The target is a GntR family transcriptional regulator from Gemmiger formicilis.

Target sequence: MRGIGTVINRDVVNLARRMDQKFEFTQMIRARGMQPNSDDLRVSRHTADADAAQALNISLDTPVYYICRRVLADNTPVLFSTDIVPCSLFGTTRTDGIDFTRPIFNILDEACGIQVSSTITHLRAAMGDPAVRHALALQHDQALLELSETCYSRLCRPVLRCRTFYTDFF

Starting nanobody binder, numbered sequentially along the chain: QVQLQESGGGLVQAGGSLRLSCAASGTTFGINDMGWYRQAPGKERELVAGIFSDGFTLYADSVKSRFTISRDNAKNTVYLQMNSLKPEDTAVYYCAAIARGSEDYDYWGQGTQVTVSS

Computed backbone of the complex, before any changes:
């Protein structure tokens, strides 16, 4: 018999449901005749908070990068996102040469050699904490849509935790 | 091209221990992550344990605290220490490896039988 090993990936990638859901927010903004923009990109290094620690299966002492940004429609903030990535995925690579304006999945692939193969996404109504409400320049007590997502590589490793808050613009 | 060779399987009494080894050979530059899967008769193949290039490890809930994965990078070999074995651990155990790069390359061994008698 030919000695070709058969790879069956379905068992590994189905520990959680395979769900990839992305929205093209710039297209939604342009469809309303407005100009999309992004600002306030911040990359910081902290220990993981409780949500990130649980989602990424890491300890609270584990260093992670927080990558935050806003999306605006005609100078009004409409979206605030935080991407959380364990620092160890970058190995000894210095991150000061990494362009964090690029899509995070591309950064994981190119800098870390990690392709996201599946995600688990949760949506709910939320008020957001004061930092989120300040970043979105909220003038009144409106609820936000919160999208929380955990992204998994091959071998079912959680590698990226994303939290995104949307105003009622959407 | 990478070849994976498992060893260390066999018959053991419940409560006993086995140590599985998986040696990688061939063009092994760029192997980042390795792991162990198992498949019992009539069941789906499941991840047992993984070890990643940054030292992160993960385990299926059913084997936590009983199994330990480790790696000897100098030998391109991963180990699975299986303690406190139960009849439910009976399965064919497969080694898997993923190479570094923009494409995912899944390499699999041929499997080694582990049988736990009561």

All structures here are computed rather than measured, as is every judgment that a mutation strengthens, weakens or preserves binding.

## Design 1: D54Q/F56E

The D54Q/F56E variant is predicted to engage the target far less strongly than the starting binder does. In the binder's CDR2 loop, D54 hydrogen-bonds to target S88 and forms a salt bridge with target R157, while F56 lies against target N57 and R157. The mutations remove the charge at one position and the aromatic ring at the other, and the variant has no reliable placement on the target. Either loss could be responsible. The starting binder remains the working design.

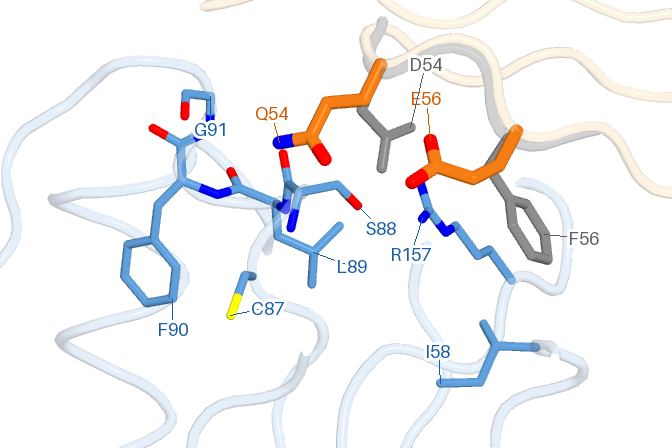
D54Q/F56E laid onto the earlier pose near target S88, L89 and R157, with old side chains gray, new ones orange and target residues blue. Throughout, dashed lines are the polar contacts of just the one model drawn; the text follows the consensus of the predictions, so the two can differ.

## Design 2: S102P

When introduced into this binder, S102P has little effect on predicted binding. Neither serine nor proline makes a lasting target contact from this CDR3 position. The loop appears to accept the more rigid residue without profiting from it, and serine stays.

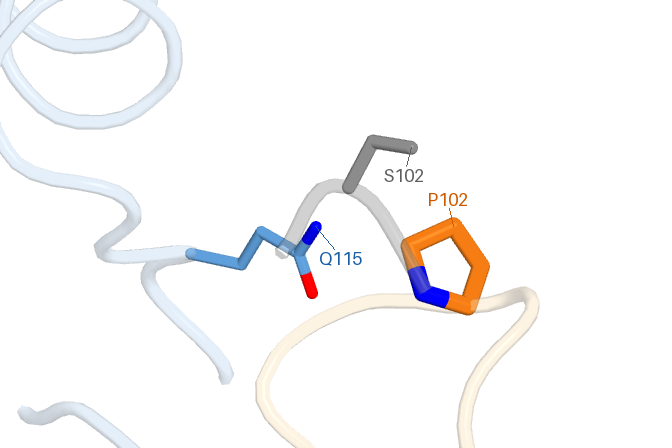
S102P near target Q115, with the old binder laid onto the new pose.

## Design 3: D33P

D33P lowers the binder's computed affinity. D33, in CDR1, only grazes target L155, yet with proline the binding geometry becomes uncertain. So marginal a contact does not explain the loss, which may reflect a role for aspartate in shaping the loop. The mutation is dropped.

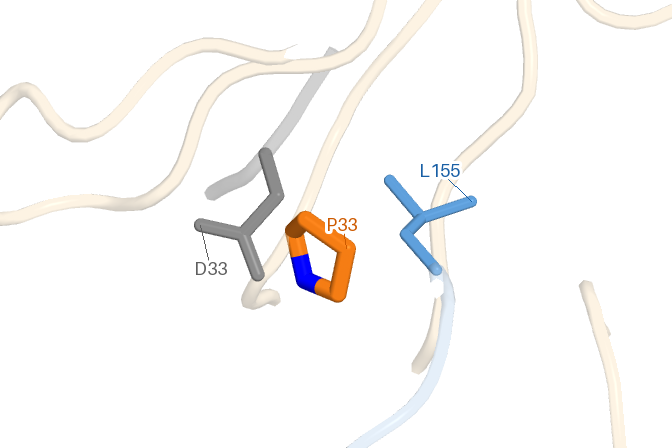
D33P beside target L155.

## Design 4: F56W

The F56W variant is expected to bind much more weakly than the working design. Phenylalanine rests against target N57 and R157, whereas tryptophan yields no well-defined complex. Aromatic character alone seems insufficient here, perhaps because the larger indole cannot fit the same space. The binder keeps F56.

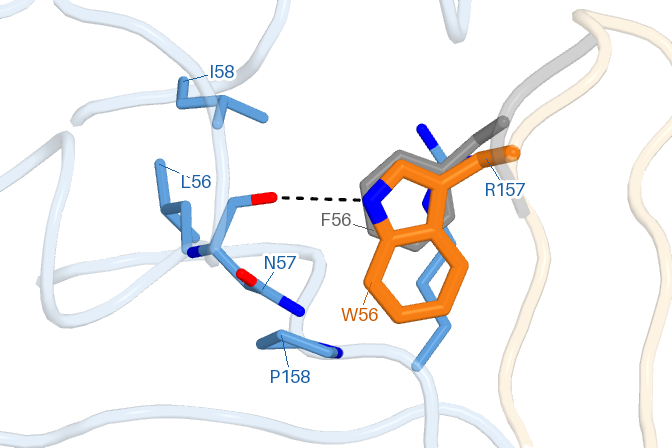
F56W among target L56, N57, I58, R157 and P158.

## Design 5: L58F/D106K

Introduced together, L58F/D106K severely impair modelled binding. Binder L58, in CDR2, leans on target R157, and binder D106, in CDR3, forms a salt bridge with target R154. The variant, which cannot be placed with confidence, adds bulk at the first site and puts a positive charge opposite an arginine at the second. Both crowding and repulsion are plausible, and neither mutation is kept.

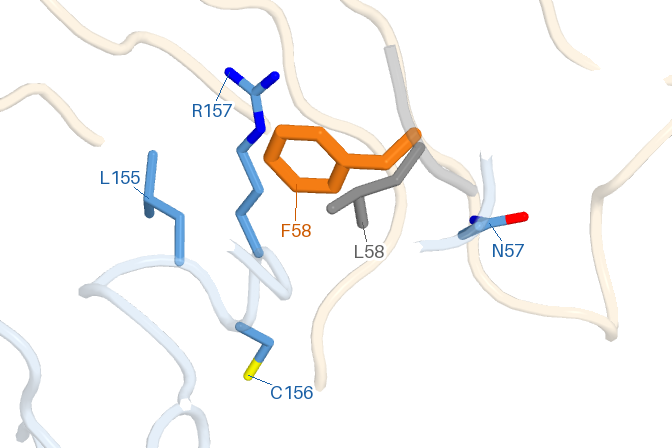
L58F laid onto the earlier pose near target N57, L155, C156 and R157.

## Design 6: I98S

I98S sharply lowers predicted affinity. The CDR3 isoleucine fits against target R154 and L155, and no dependable complex emerges with serine. A small polar side chain probably cannot cover the nonpolar surface offered by a leucine and the stem of an arginine. The working design is unchanged.

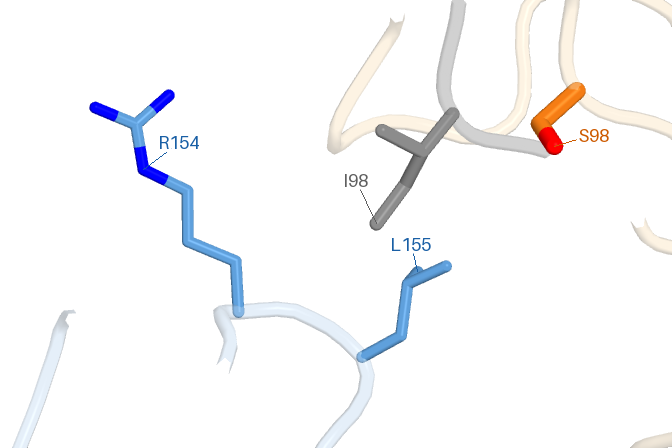
I98S beside target R154 and L155.

## Design 7: S53G

The S53G variant is predicted to engage the target more strongly than the working design does. Neither residue holds a steady contact with the target, so direct interactions do not account for the gain. The position lies between binder F52 and D54, and the backbone freedom of glycine may help these CDR2 neighbours settle against target R157. S53G joins the working design.

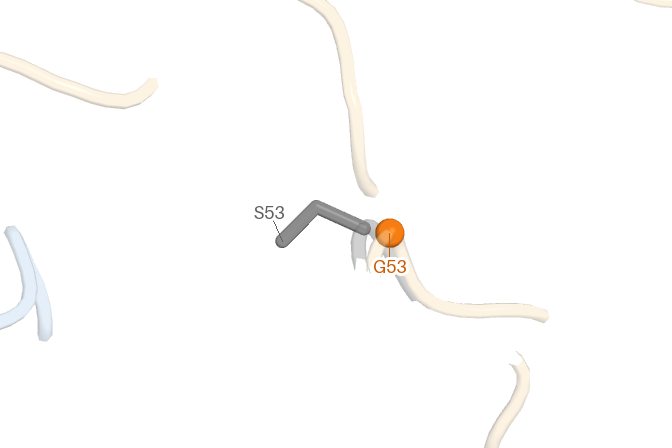
S53G, with no target residue close enough to be drawn.

## Design 8: D54Y/S102T

In this binder, D54Y/S102T greatly impairs computed binding. Binder D54 bonds to target S88 and R157, while binder S102 merely brushes target Q115, and the variant has no settled position on the target. Tyrosine is bulky and, like the earlier glutamine, cannot supply a salt bridge. This points toward a need for aspartate, although both replacements come with a second mutation. The pair is discarded.

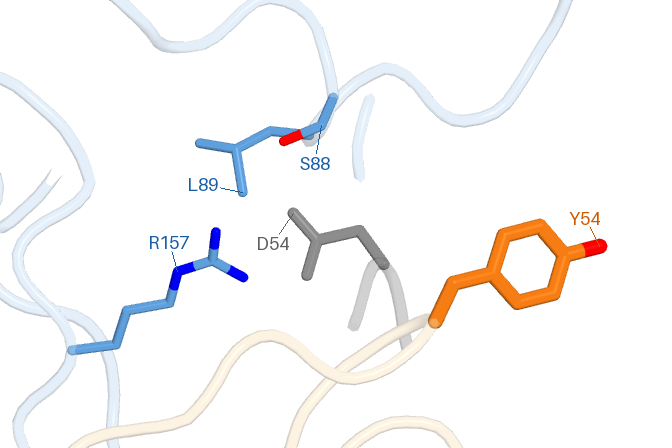
D54Y laid onto the earlier pose near target S88, L89 and R157.

## Design 9: L58F

On its own, L58F greatly reduces expected affinity. In the current working design, binder L58 sits against target C156, and phenylalanine leaves the complex poorly defined. The rigid ring may be too large for the site. Leucine stays, and because L58F could by itself explain the result of design 5, the effect of D106K remains unknown.

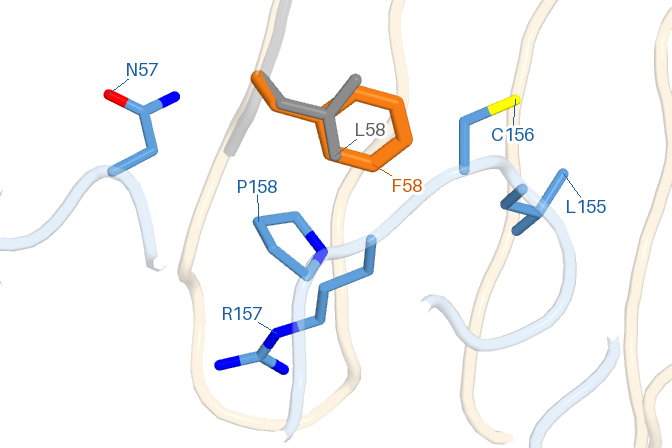
L58F laid onto the earlier pose near target N57 and L155 through P158.

## Design 10: F52I

The F52I variant is modelled as binding far less strongly than the working design. The ring of binder F52 spans target L155 and R157, and isoleucine gives no trustworthy arrangement. Since both side chains are hydrophobic, the loss suggests a need for a broad, flat face, which suits both leucine and arginine as partners. Phenylalanine is retained.

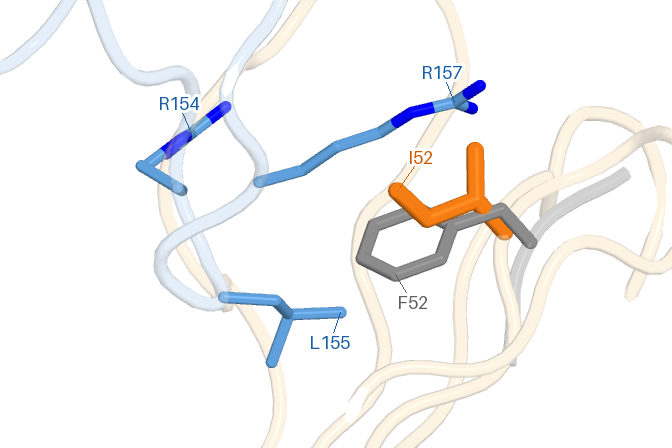
F52I laid onto the earlier pose near target R154, L155 and R157.

## Design 11: D33N

When introduced into the working design, D33N severely impairs predicted binding. Asparagine keeps the aspartate's faint contact with target L155 and also skims target G113 and I114, while binder D104 loses its packing against target Q115. These small shifts hardly explain so large an effect. The two side chains are similar in size, so the negative charge may be what matters. The binder keeps D33.

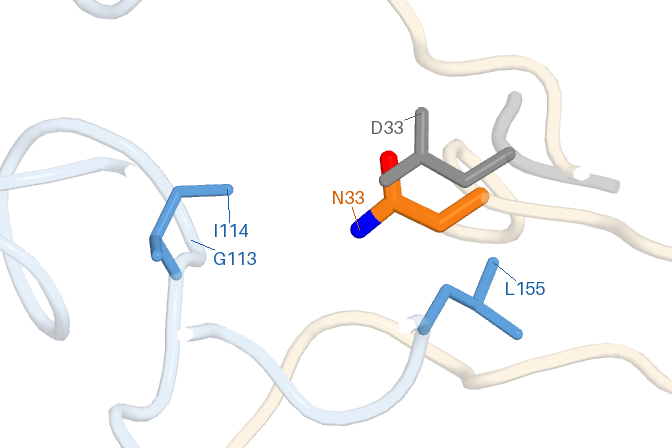
D33N near target G113, I114 and L155.

## Design 12: I98V/E103R

I98V/E103R raises the binder's computed affinity. Valine preserves the packing against target R154 and L155, consistent with a need for a branched nonpolar residue at binder position 98. Further along CDR3, E103 has no stable partner on the target, whereas R103 lies against target Q115 and makes a backbone hydrogen bond to target R154. Binder D104 gives up its own contact with target Q115. The new contacts make arginine a plausible source of the gain, but neither mutation is tested alone. Both enter the working design.

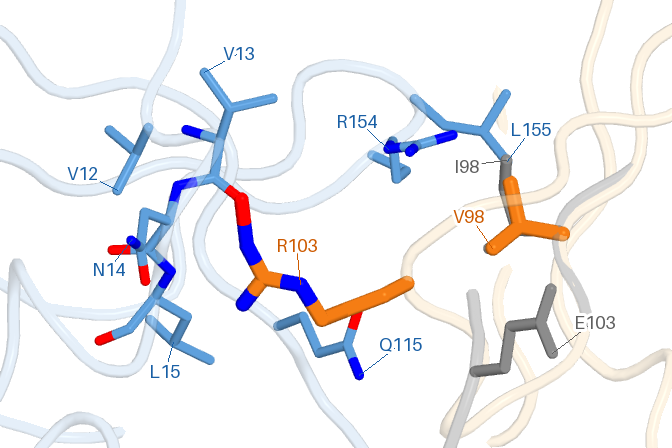
I98V/E103R near target V12 through L15, Q115, R154 and L155, with the old binder laid onto the new pose.

## Design 13: F29S

The F29S variant is expected to hold the target more tightly than the working design does. This CDR1 position makes no persistent target contact before or after, and binder D106 loses some packing against target R154, so the contacts leave the gain unexplained. An indirect effect on loop conformation is possible. F29S is carried forward.

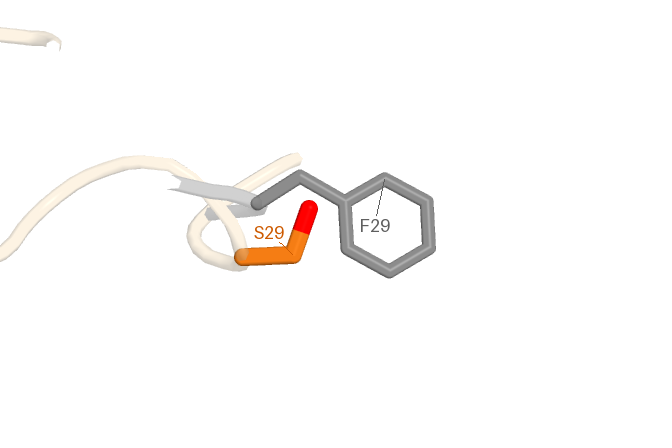
F29S, with no target residue near enough to appear.

## Design 14: L58G

Placed in this binder, L58G impairs modelled binding. Leucine's contact with target C156 disappears, and glycine offers nothing lasting in its place. Together with L58F, this suggests a site suited to a medium-sized nonpolar side chain, which glycine underfills and phenylalanine crowds. Leucine is kept.

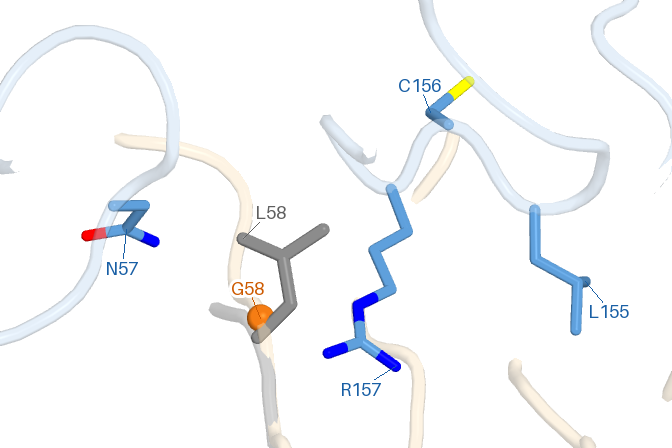
L58G near target N57, L155, C156 and R157.

## Design 15: R103K

R103K leaves predicted affinity about the same. In the working design, binder R103 now forms a salt bridge with target D109 and rests on target Q115, whereas lysine only grazes the latter. Those particular contacts therefore seem dispensable, at least while the positive charge is preserved. Arginine stays.

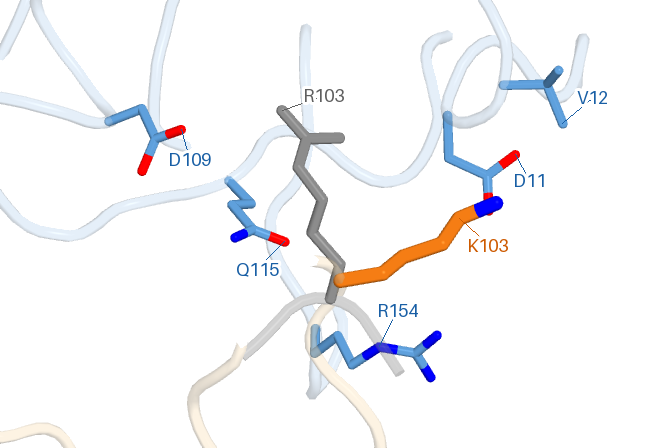
R103K near target D11, V12, D109, Q115 and R154.

## Design 16: F52Q

The F52Q variant is predicted to engage the target far more weakly than the working design does. A flexible polar amide replaces the ring that covers target L155 and R157, and the binder's placement becomes unreliable. As with isoleucine, the missing aromatic face is the likely cause. The mutation is set aside.

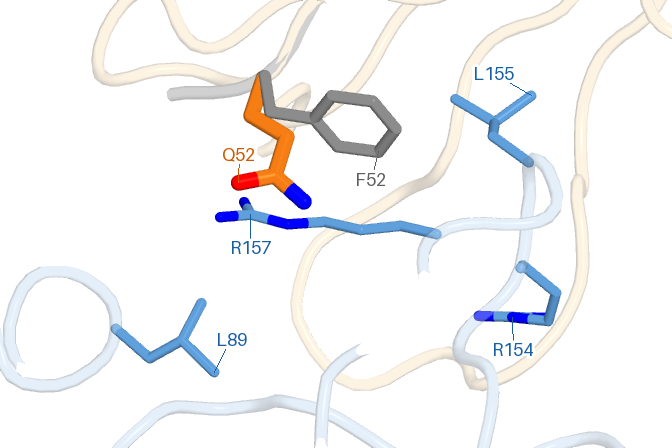
F52Q laid onto the earlier pose near target L89, R154, L155 and R157.

## Design 17: F52T/A99W

Introduced as a pair, F52T/A99W greatly impairs computed binding. Threonine removes the ring from target L155 and R157, while tryptophan adds bulk in CDR3 where alanine just reaches target R154. No convincing complex results. The other replacements of binder F52 suggest that losing the ring could suffice, so the effect of A99W is unresolved. Neither mutation is adopted.

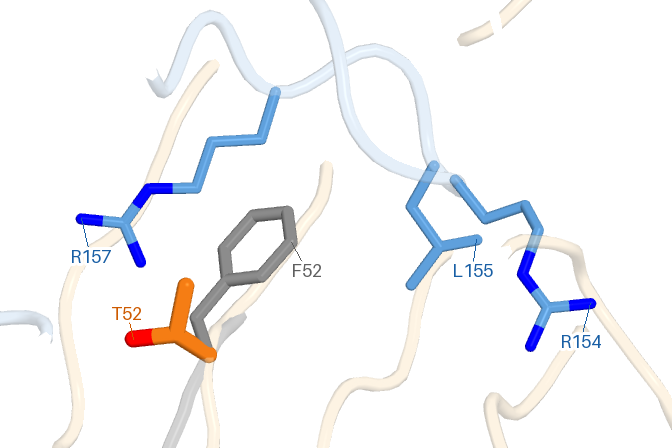
F52T laid onto the earlier pose near target R154, L155 and R157.

## Design 18: D33L

D33L sharply lowers expected affinity. Aspartate lies at the fringe of target L155, but offering that leucine a hydrophobic partner leaves the binding geometry undetermined. Proline, asparagine and leucine all lack the carboxylate, which may have a structural or electrostatic role that the target contacts do not reveal. Aspartate is retained.

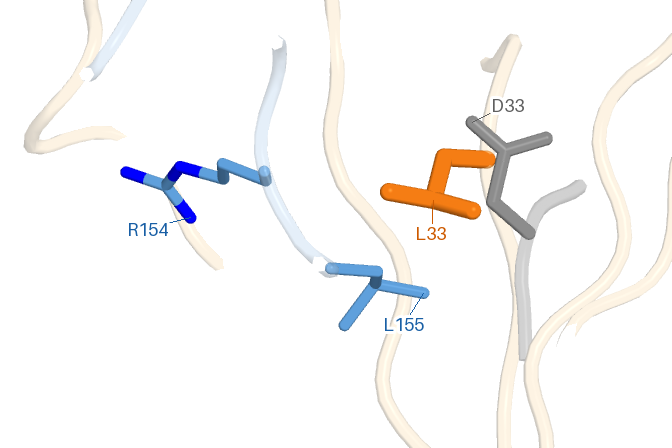
D33L beside target R154 and L155.

## The final design and what the target favors

The best design carries F29S/S53G/I98V/E103R. It is predicted to bind far better than the starting nanobody, and its interface is modelled with confidence.

Final sequence: QVQLQESGGGLVQAGGSLRLSCAASGTTSGINDMGWYRQAPGKERELVAGIFGDGFTLYADSVKSRFTISRDNAKNTVYLQMNSLKPEDTAVYYCAAVARGSRDYDYWGQGTQVTVSS

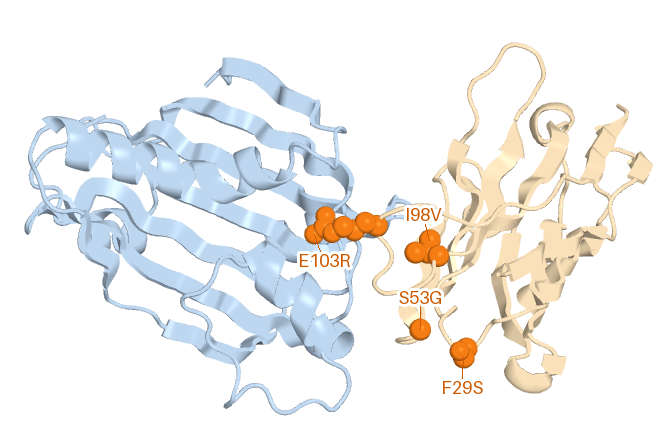
The whole final complex, with the target pale blue, the binder pale orange and the side chains that differ from the start as orange spheres.

The predictions favor a binder that covers the target's R154 to R157 segment with closely fitted nonpolar side chains and meets its arginines with acidic ones. Binder F52, V98 and the framework residues Y37 and L47 gather around target L155, while binder L47 and L58 cover target C156. Binder F52 and F56 lie against target R157, which pairs with binder D54, and target R154 pairs with binder D106. In CDR3, G101 and S102 add hydrogen bonds involving the backbone to target G113 and R154 respectively, and R103 reaches target D109 and Q115.

On the binder, the predicted preferences are phenylalanine at 52 and 56, leucine at 58, a branched nonpolar residue at 98, and aspartate at 33 despite its slight contact. The aspartates at 54 and 106 are worth preserving for their salt bridges, although neither is tested alone. Arginine and lysine serve about equally at 103, and glycine at 53 and serine at 29 are favored without steady contact with the target. The predictions argue against removing the ring at 52, enlarging 56 or 58, reducing 58 to glycine or 98 to serine, and giving up the charge at 33.